Editing a nanobody against a LytTR family protein

The binder covers a patch where the target's two chain ends meet several loops and a short strand, offering a mix of exposed backbone, nonpolar side chains and charges. The target is a LytTR family DNA-binding domain-containing protein from Spirosomataceae, possibly a single domain of it.

Target sequence: MKITNNDPEESSLCRSISVHCVNSTISLSPPDITCMEGEGNYTYIYTYSGKKYLVPKTIKNLHTHLNNDDDFIRVHKSYLINTNHIVDYTDVDRTIKMAGGKEVYISRRKSKEINRKLSNVL

Starting nanobody: QVQLQESGGGLVQAGGSLRLSCAASGSTSNIYRMDWDRQAPGKQRELVATIIGSGSTPYADSVKGRFTISRDNAKNTVYLQMNSLKPEDTAVYYCNAHVRRGRGSLGRYWGQGTQVTVSS

All structures and outcomes here come from computation, and none from experiment. Numbering runs sequentially along each chain, without an antibody scheme. Residues are the binder's unless marked as the target's, and CDR1 to CDR3 are its binding loops. Each trial edits the best design so far, the incumbent, and is compared with it.

1. What do Ile31→Leu in CDR1 and Arg100→Ser in CDR3 do? Result: The modelled interaction gets much weaker. Ile31 only grazes the target's first residues, while Arg100 rests on target Leu122, a contact serine may be too short to keep. The variant cannot be placed reliably, and neither edit can be singled out.

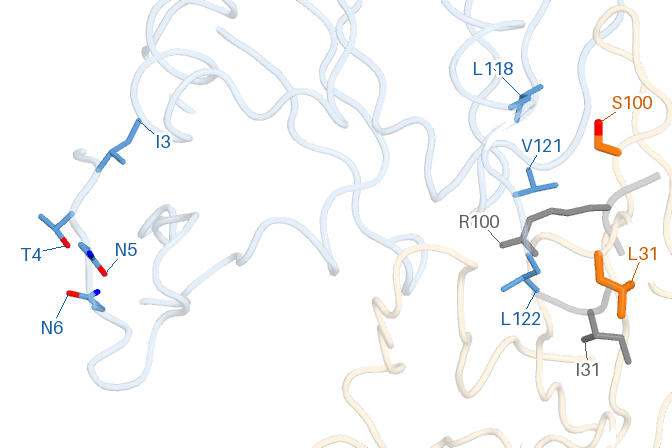
Arg100→Ser and Ile31→Leu near target Ile3, Thr4 and Leu122, with old side chains gray, new ones orange and target residues blue. The close-ups each come from a single predicted structure, whose polar contacts are dashed; the text counts only contacts that most of the models share.

2. How do Tyr32→Ile and Arg33→Thr fare in CDR1? Result: The pair comes out far behind in the prediction. Tyr32 hydrogen-bonds to the backbone of target Ile86, and Arg33 to target His85 and the Asn84 backbone. Isoleucine has no side-chain donor and threonine has little reach, which may explain why no dependable pose emerges.

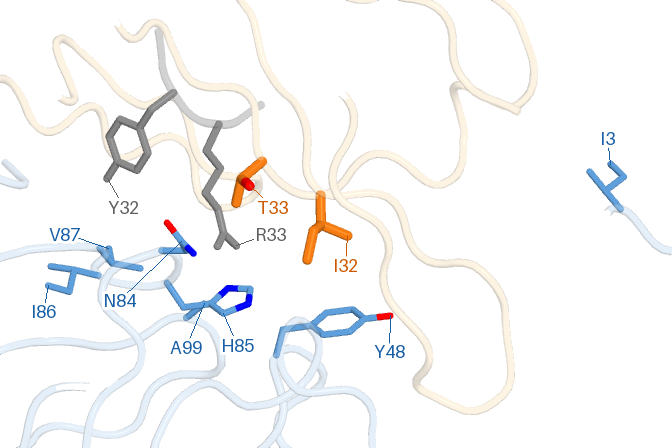
Tyr32→Ile and Arg33→Thr beside target Asn84, His85 and Ile86.

3. What follows from Ile51→Leu in CDR2 with Leu106→Asn in CDR3? Result: The variant is predicted to bind much more weakly. Ile51 hardly meets target Ile3, but Leu106 lies against target Asp88 and Leu122. A polar amide plausibly suits that spot less well, though the edits are not separated and the new pose is uncertain.

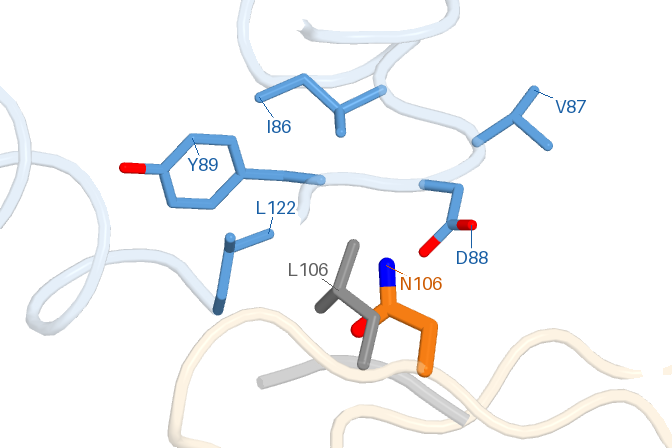
Leu106→Asn among target Ile86, Asp88, Tyr89 and Leu122.

4. What about Ser29→Asn in CDR1 and Thr50→Val in CDR2? Result: This design scores far below the incumbent. Ser29 has no lasting target contact, whereas Thr50 lies against target Tyr48 and hydrogen-bonds to it through both backbone and side chain. Valine keeps the shape but lacks the hydroxyl, a possible but unisolated reason why the model finds no convincing fit.

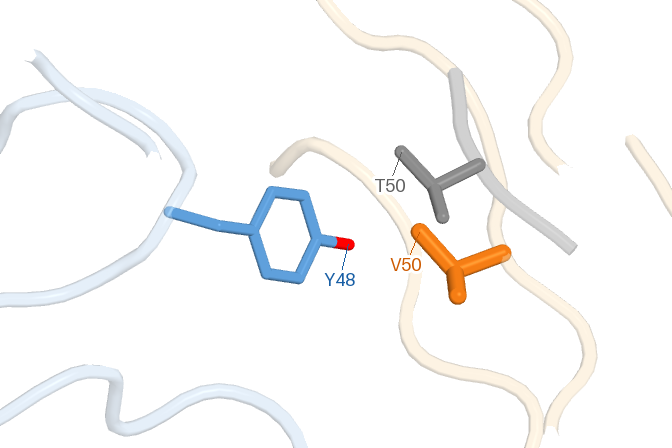
Thr50→Val next to target Tyr48.

5. How does Arg100→Tyr fare alone? Result: It is predicted to bind far worse, and its placement is unreliable. Arginine's long, flexible chain lies along target Leu122, the last residue, where its charge may also suit the terminal carboxylate. A rigid, neutral ring probably cannot do the same.

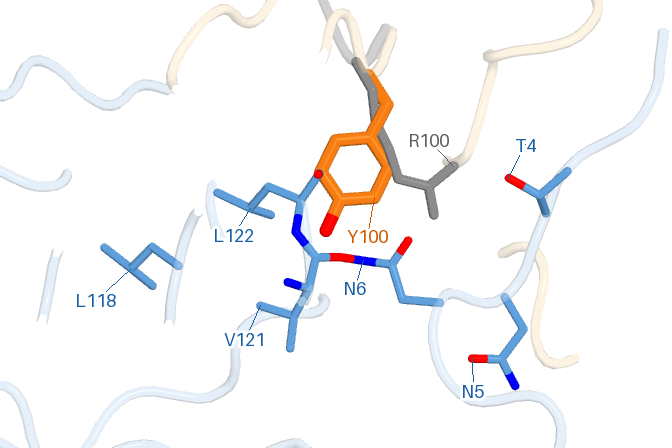
Arg100→Tyr, laid on the incumbent's pose, near target Leu118, Val121 and Leu122.

6. What does His98→Asn do in CDR3? Result: The modelled interaction gets stronger, and the edit is carried forward. Histidine leans on target Val87, while asparagine hydrogen-bonds to that residue's backbone. Binder Arg108 also settles against target Val87, so the gain may reflect a better local fit as well as the new bond.

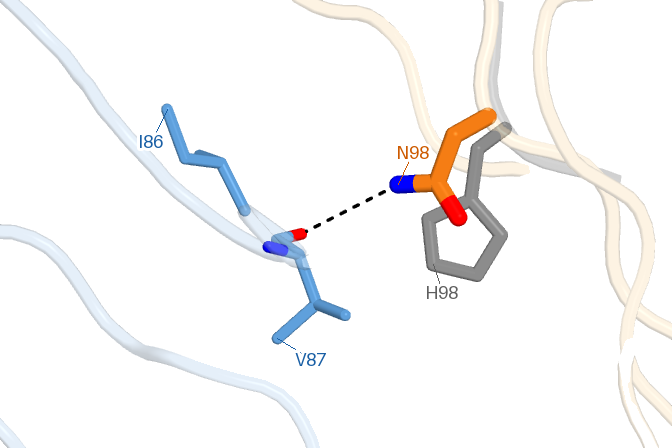
His98→Asn beside target Ile86 and Val87.

7. What happens with Ser54→Asn in CDR2 and Asn98→Ile? Result: The pair comes out ahead in the prediction and becomes the incumbent. Ile98 trades the backbone bond for nonpolar contact with target Val87, a natural match for valine. Asn54 brushes target Asp71 and Asn84, where serine had no steady partner. Elsewhere, Tyr32 gains a hydrogen bond to the backbone of target Thr83, and Asp61 one to target Ser49, while Leu106 leaves target Asp88. The credit cannot be divided between the edits.

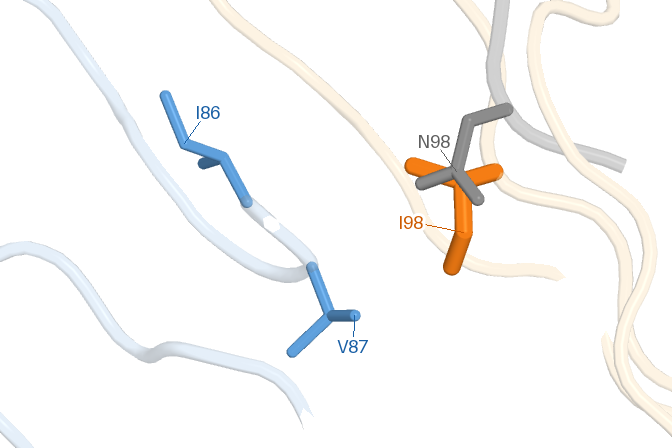
Asn98→Ile beside target Ile86 and Val87.

8. What is the effect of Tyr32→Gln? Result: The variant scores about level with the incumbent, which stays. Tyrosine bonds to the backbone of target Thr83 and Ile86 and touches target Asn84, while glutamine holds no steady contact. The contacts do not explain why that loss costs so little.

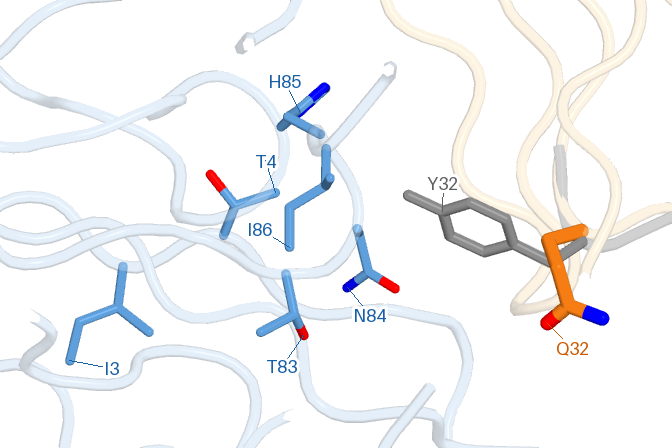
Tyr32→Gln near target Thr83, Asn84 and Ile86.

9. How does the design respond to Ile31→Arg? Result: The modelled interaction gets much weaker, with no trustworthy pose. Ile31 has no persistent target contact in the incumbent, so lost contacts offer no explanation. A long, charged side chain might disturb CDR1 or crowd the target's N-terminus.

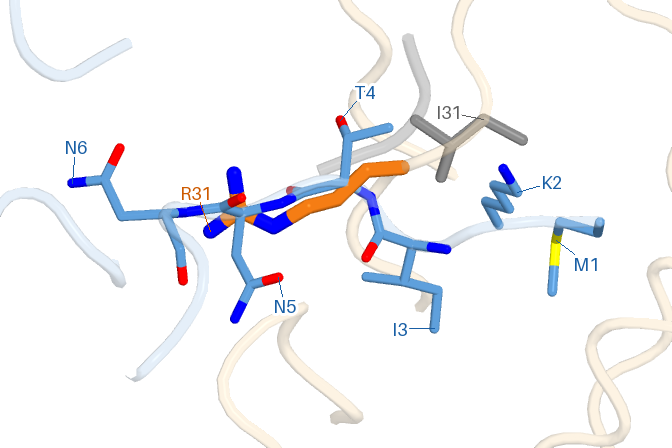
Ile31→Arg, laid on the incumbent's pose, near target Met1, Lys2 and Ile3.

10. What does Arg33→Ser do alone? Result: The design is predicted to bind much more weakly and cannot be placed with confidence. Arg33 hydrogen-bonds to target His85 and the Asn84 backbone, and lies against target Val87. Serine, like threonine in trial 2, is probably too short to span these partners.

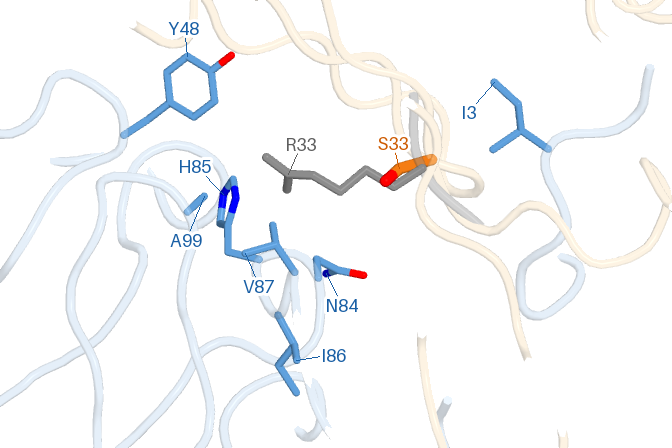
Arg33→Ser, laid on the incumbent's pose, near target Asn84, His85 and Val87.

11. What comes of Pro58→Glu in CDR2? Result: It falls far behind in the prediction, leaving the pose unresolved. Proline sits against the ring of target Tyr48. Glutamate likely gives up that compact, rigid fit and brings a negative charge near target Asp32.

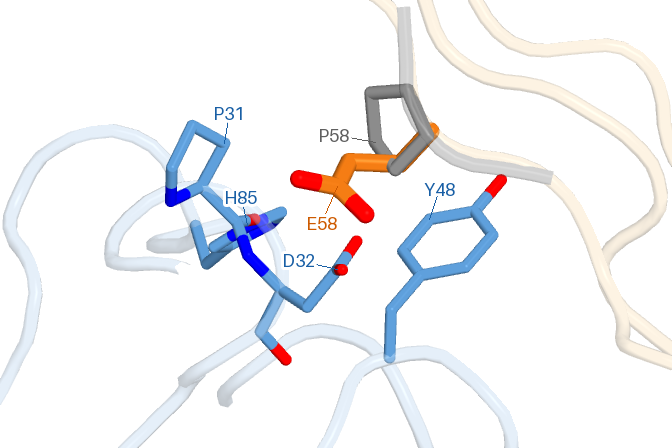
Pro58→Glu, laid on the incumbent's pose, near target Pro31, Asp32 and Tyr48.

12. How do Ile52→Leu and Pro58→Ser fare in CDR2? Result: Together they score far below the incumbent. Leu52 keeps isoleucine's contact with target Asn84, and Ser58 still touches target Tyr48 while adding a hydrogen bond to target Asp32. However, framework residues Leu47, Ala49 and Asp61 lose contacts with target Ala99, Tyr48 and Ser49, respectively. Proline may hold this stretch in shape, although the leucine could also be responsible.

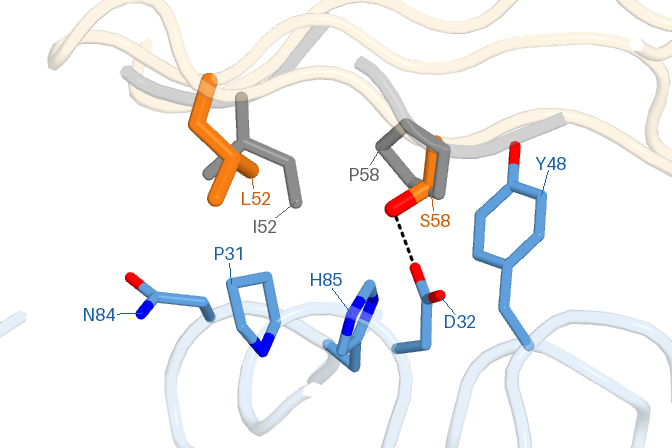
Pro58→Ser and Ile52→Leu near target Asp32, Tyr48 and Asn84.

13. What does Tyr32→Arg do? Result: The variant is predicted to bind more tightly and takes over as incumbent. Arginine keeps the bond to the backbone of target Thr83 and gives up target Asn84 and Ile86. Instead it bonds to the backbone of target Val121 and rests on target Leu122. Bridging to the target's C-terminal end, which neither tyrosine nor glutamine does, probably accounts for the gain.

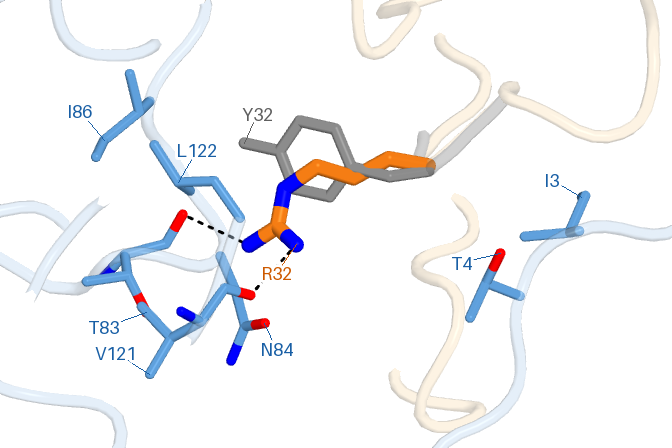
Tyr32→Arg near target Thr83, Val121 and Leu122.

14. What about Gly104→Leu in CDR3? Result: Predicted binding is essentially unchanged, and the edit is not kept. Glycine skims the target around Tyr89, while leucine settles against target Tyr89, Asp91, Asn115 and Ser119. These partners are largely polar, so covering them with leucine may earn little.

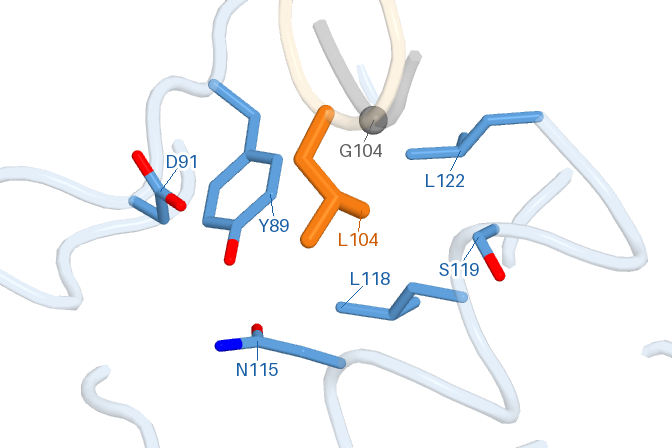
Gly104→Leu among target Tyr89, Asp91, Asn115 and Ser119.

15. How does Met34→Ile fare in CDR1? Result: It draws level in the prediction, so the incumbent stays. Methionine only grazes target Met1 and Ile3, while isoleucine sits more firmly against target Met1. Either nonpolar side chain seems adequate here.

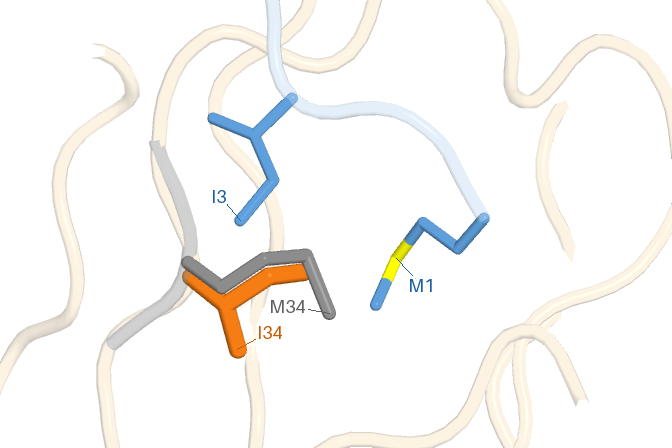
Met34→Ile beside target Met1 and Ile3.

16. What follows from Leu106→Phe? Result: The design is predicted to bind far worse, with no reliable placement. Leu106 nestles against target Ile86 and Leu122 and forms a backbone-to-backbone hydrogen bond with target Tyr89. Phenylalanine is also nonpolar, so its larger, flat ring is the likely difficulty.

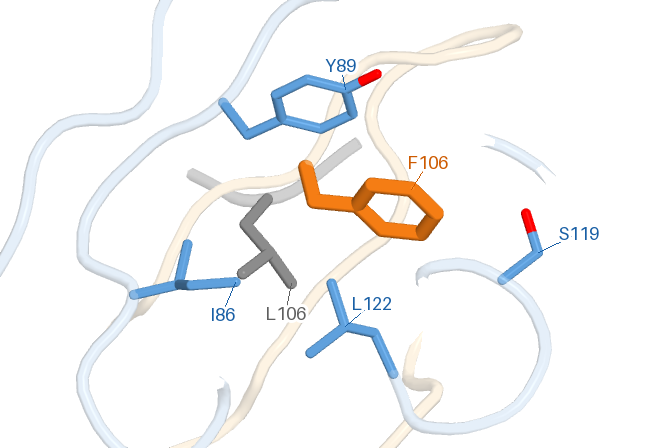
Leu106→Phe among target Ile86, Tyr89 and Leu122.

17. What do Thr50→Phe and Asn54→Leu do? Result: The modelled interaction gets much weaker, and the pose becomes uncertain. Asn54 touches the target only lightly, while Thr50 is hydrogen-bonded to target Tyr48. Phenylalanine, like valine in trial 4, removes the hydroxyl, and it adds bulk too. That is a plausible cause, but Leu54 may contribute.

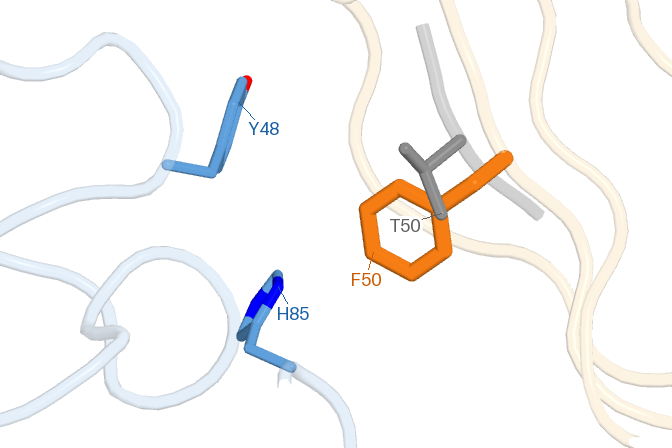
Thr50→Phe near target Tyr48 and His85.

18. How does Gly53→Arg in CDR2 combine with Gly104→Leu? Result: The pair scores about the same as the incumbent and is not kept. Both glycines make only glancing contact. Arg53 forms a salt bridge with target Asp71 and hydrogen bonds with target Thr83, Asn84 and Val121. Leu104 adds target Leu118 and a backbone bond with target Asp91 to its contacts from trial 14, and Ile52 and Pro58 reach target Pro31. Yet Arg32, Thr50 and Asp61 lose hydrogen bonds to target Val121, Tyr48 and Ser49, respectively, which may cancel the gains.

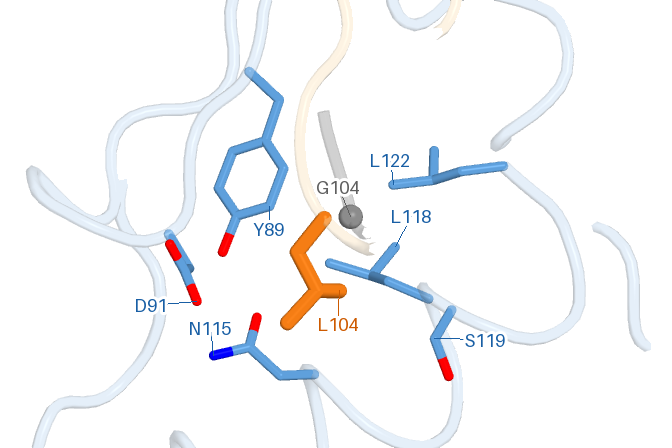
Gly104→Leu among target Tyr89, Asp91, Leu118 and Ser119.

The best design is the one from trial 13, carrying Tyr32→Arg, Ser54→Asn and His98→Ile. It is predicted to bind far better than the start, and its interface is modelled with confidence.

Final nanobody: QVQLQESGGGLVQAGGSLRLSCAASGSTSNIRRMDWDRQAPGKQRELVATIIGNGSTPYADSVKGRFTISRDNAKNTVYLQMNSLKPEDTAVYYCNAIVRRGRGSLGRYWGQGTQVTVSS

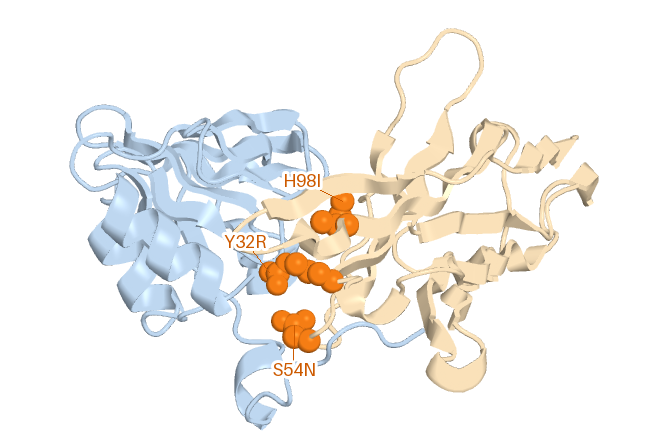
The final complex, with the target pale blue, the binder pale orange and side chains that differ from the start as orange spheres.

For this target, the predictions favor long hydrogen-bond donors in CDR1: Arg32 bridging the backbone of target Thr83 and Val121, and Arg33 reaching target Asn84 and His85. In CDR3 they favor Ile98 against target Val87 (tested only alongside Asn54), Arg100 at target Leu122, and a leucine-sized nonpolar residue at 106 against target Ile86 and Leu122. Around target Tyr48 they favor Pro58 and, on evidence from paired edits, the small hydroxyl-bearing Thr50. Framework residues complete the modelled interface, including salt bridges from Asp61 to target Lys51 and from Lys64 to target Asp32.

The predictions argue against short side chains at 33, aromatic rings at 100 or 106, arginine at 31 and glutamate at 58. Extra contacts from positions 34, 53 and 104 bring no clear computed gain, so a new contact is best weighed against the ones it may displace.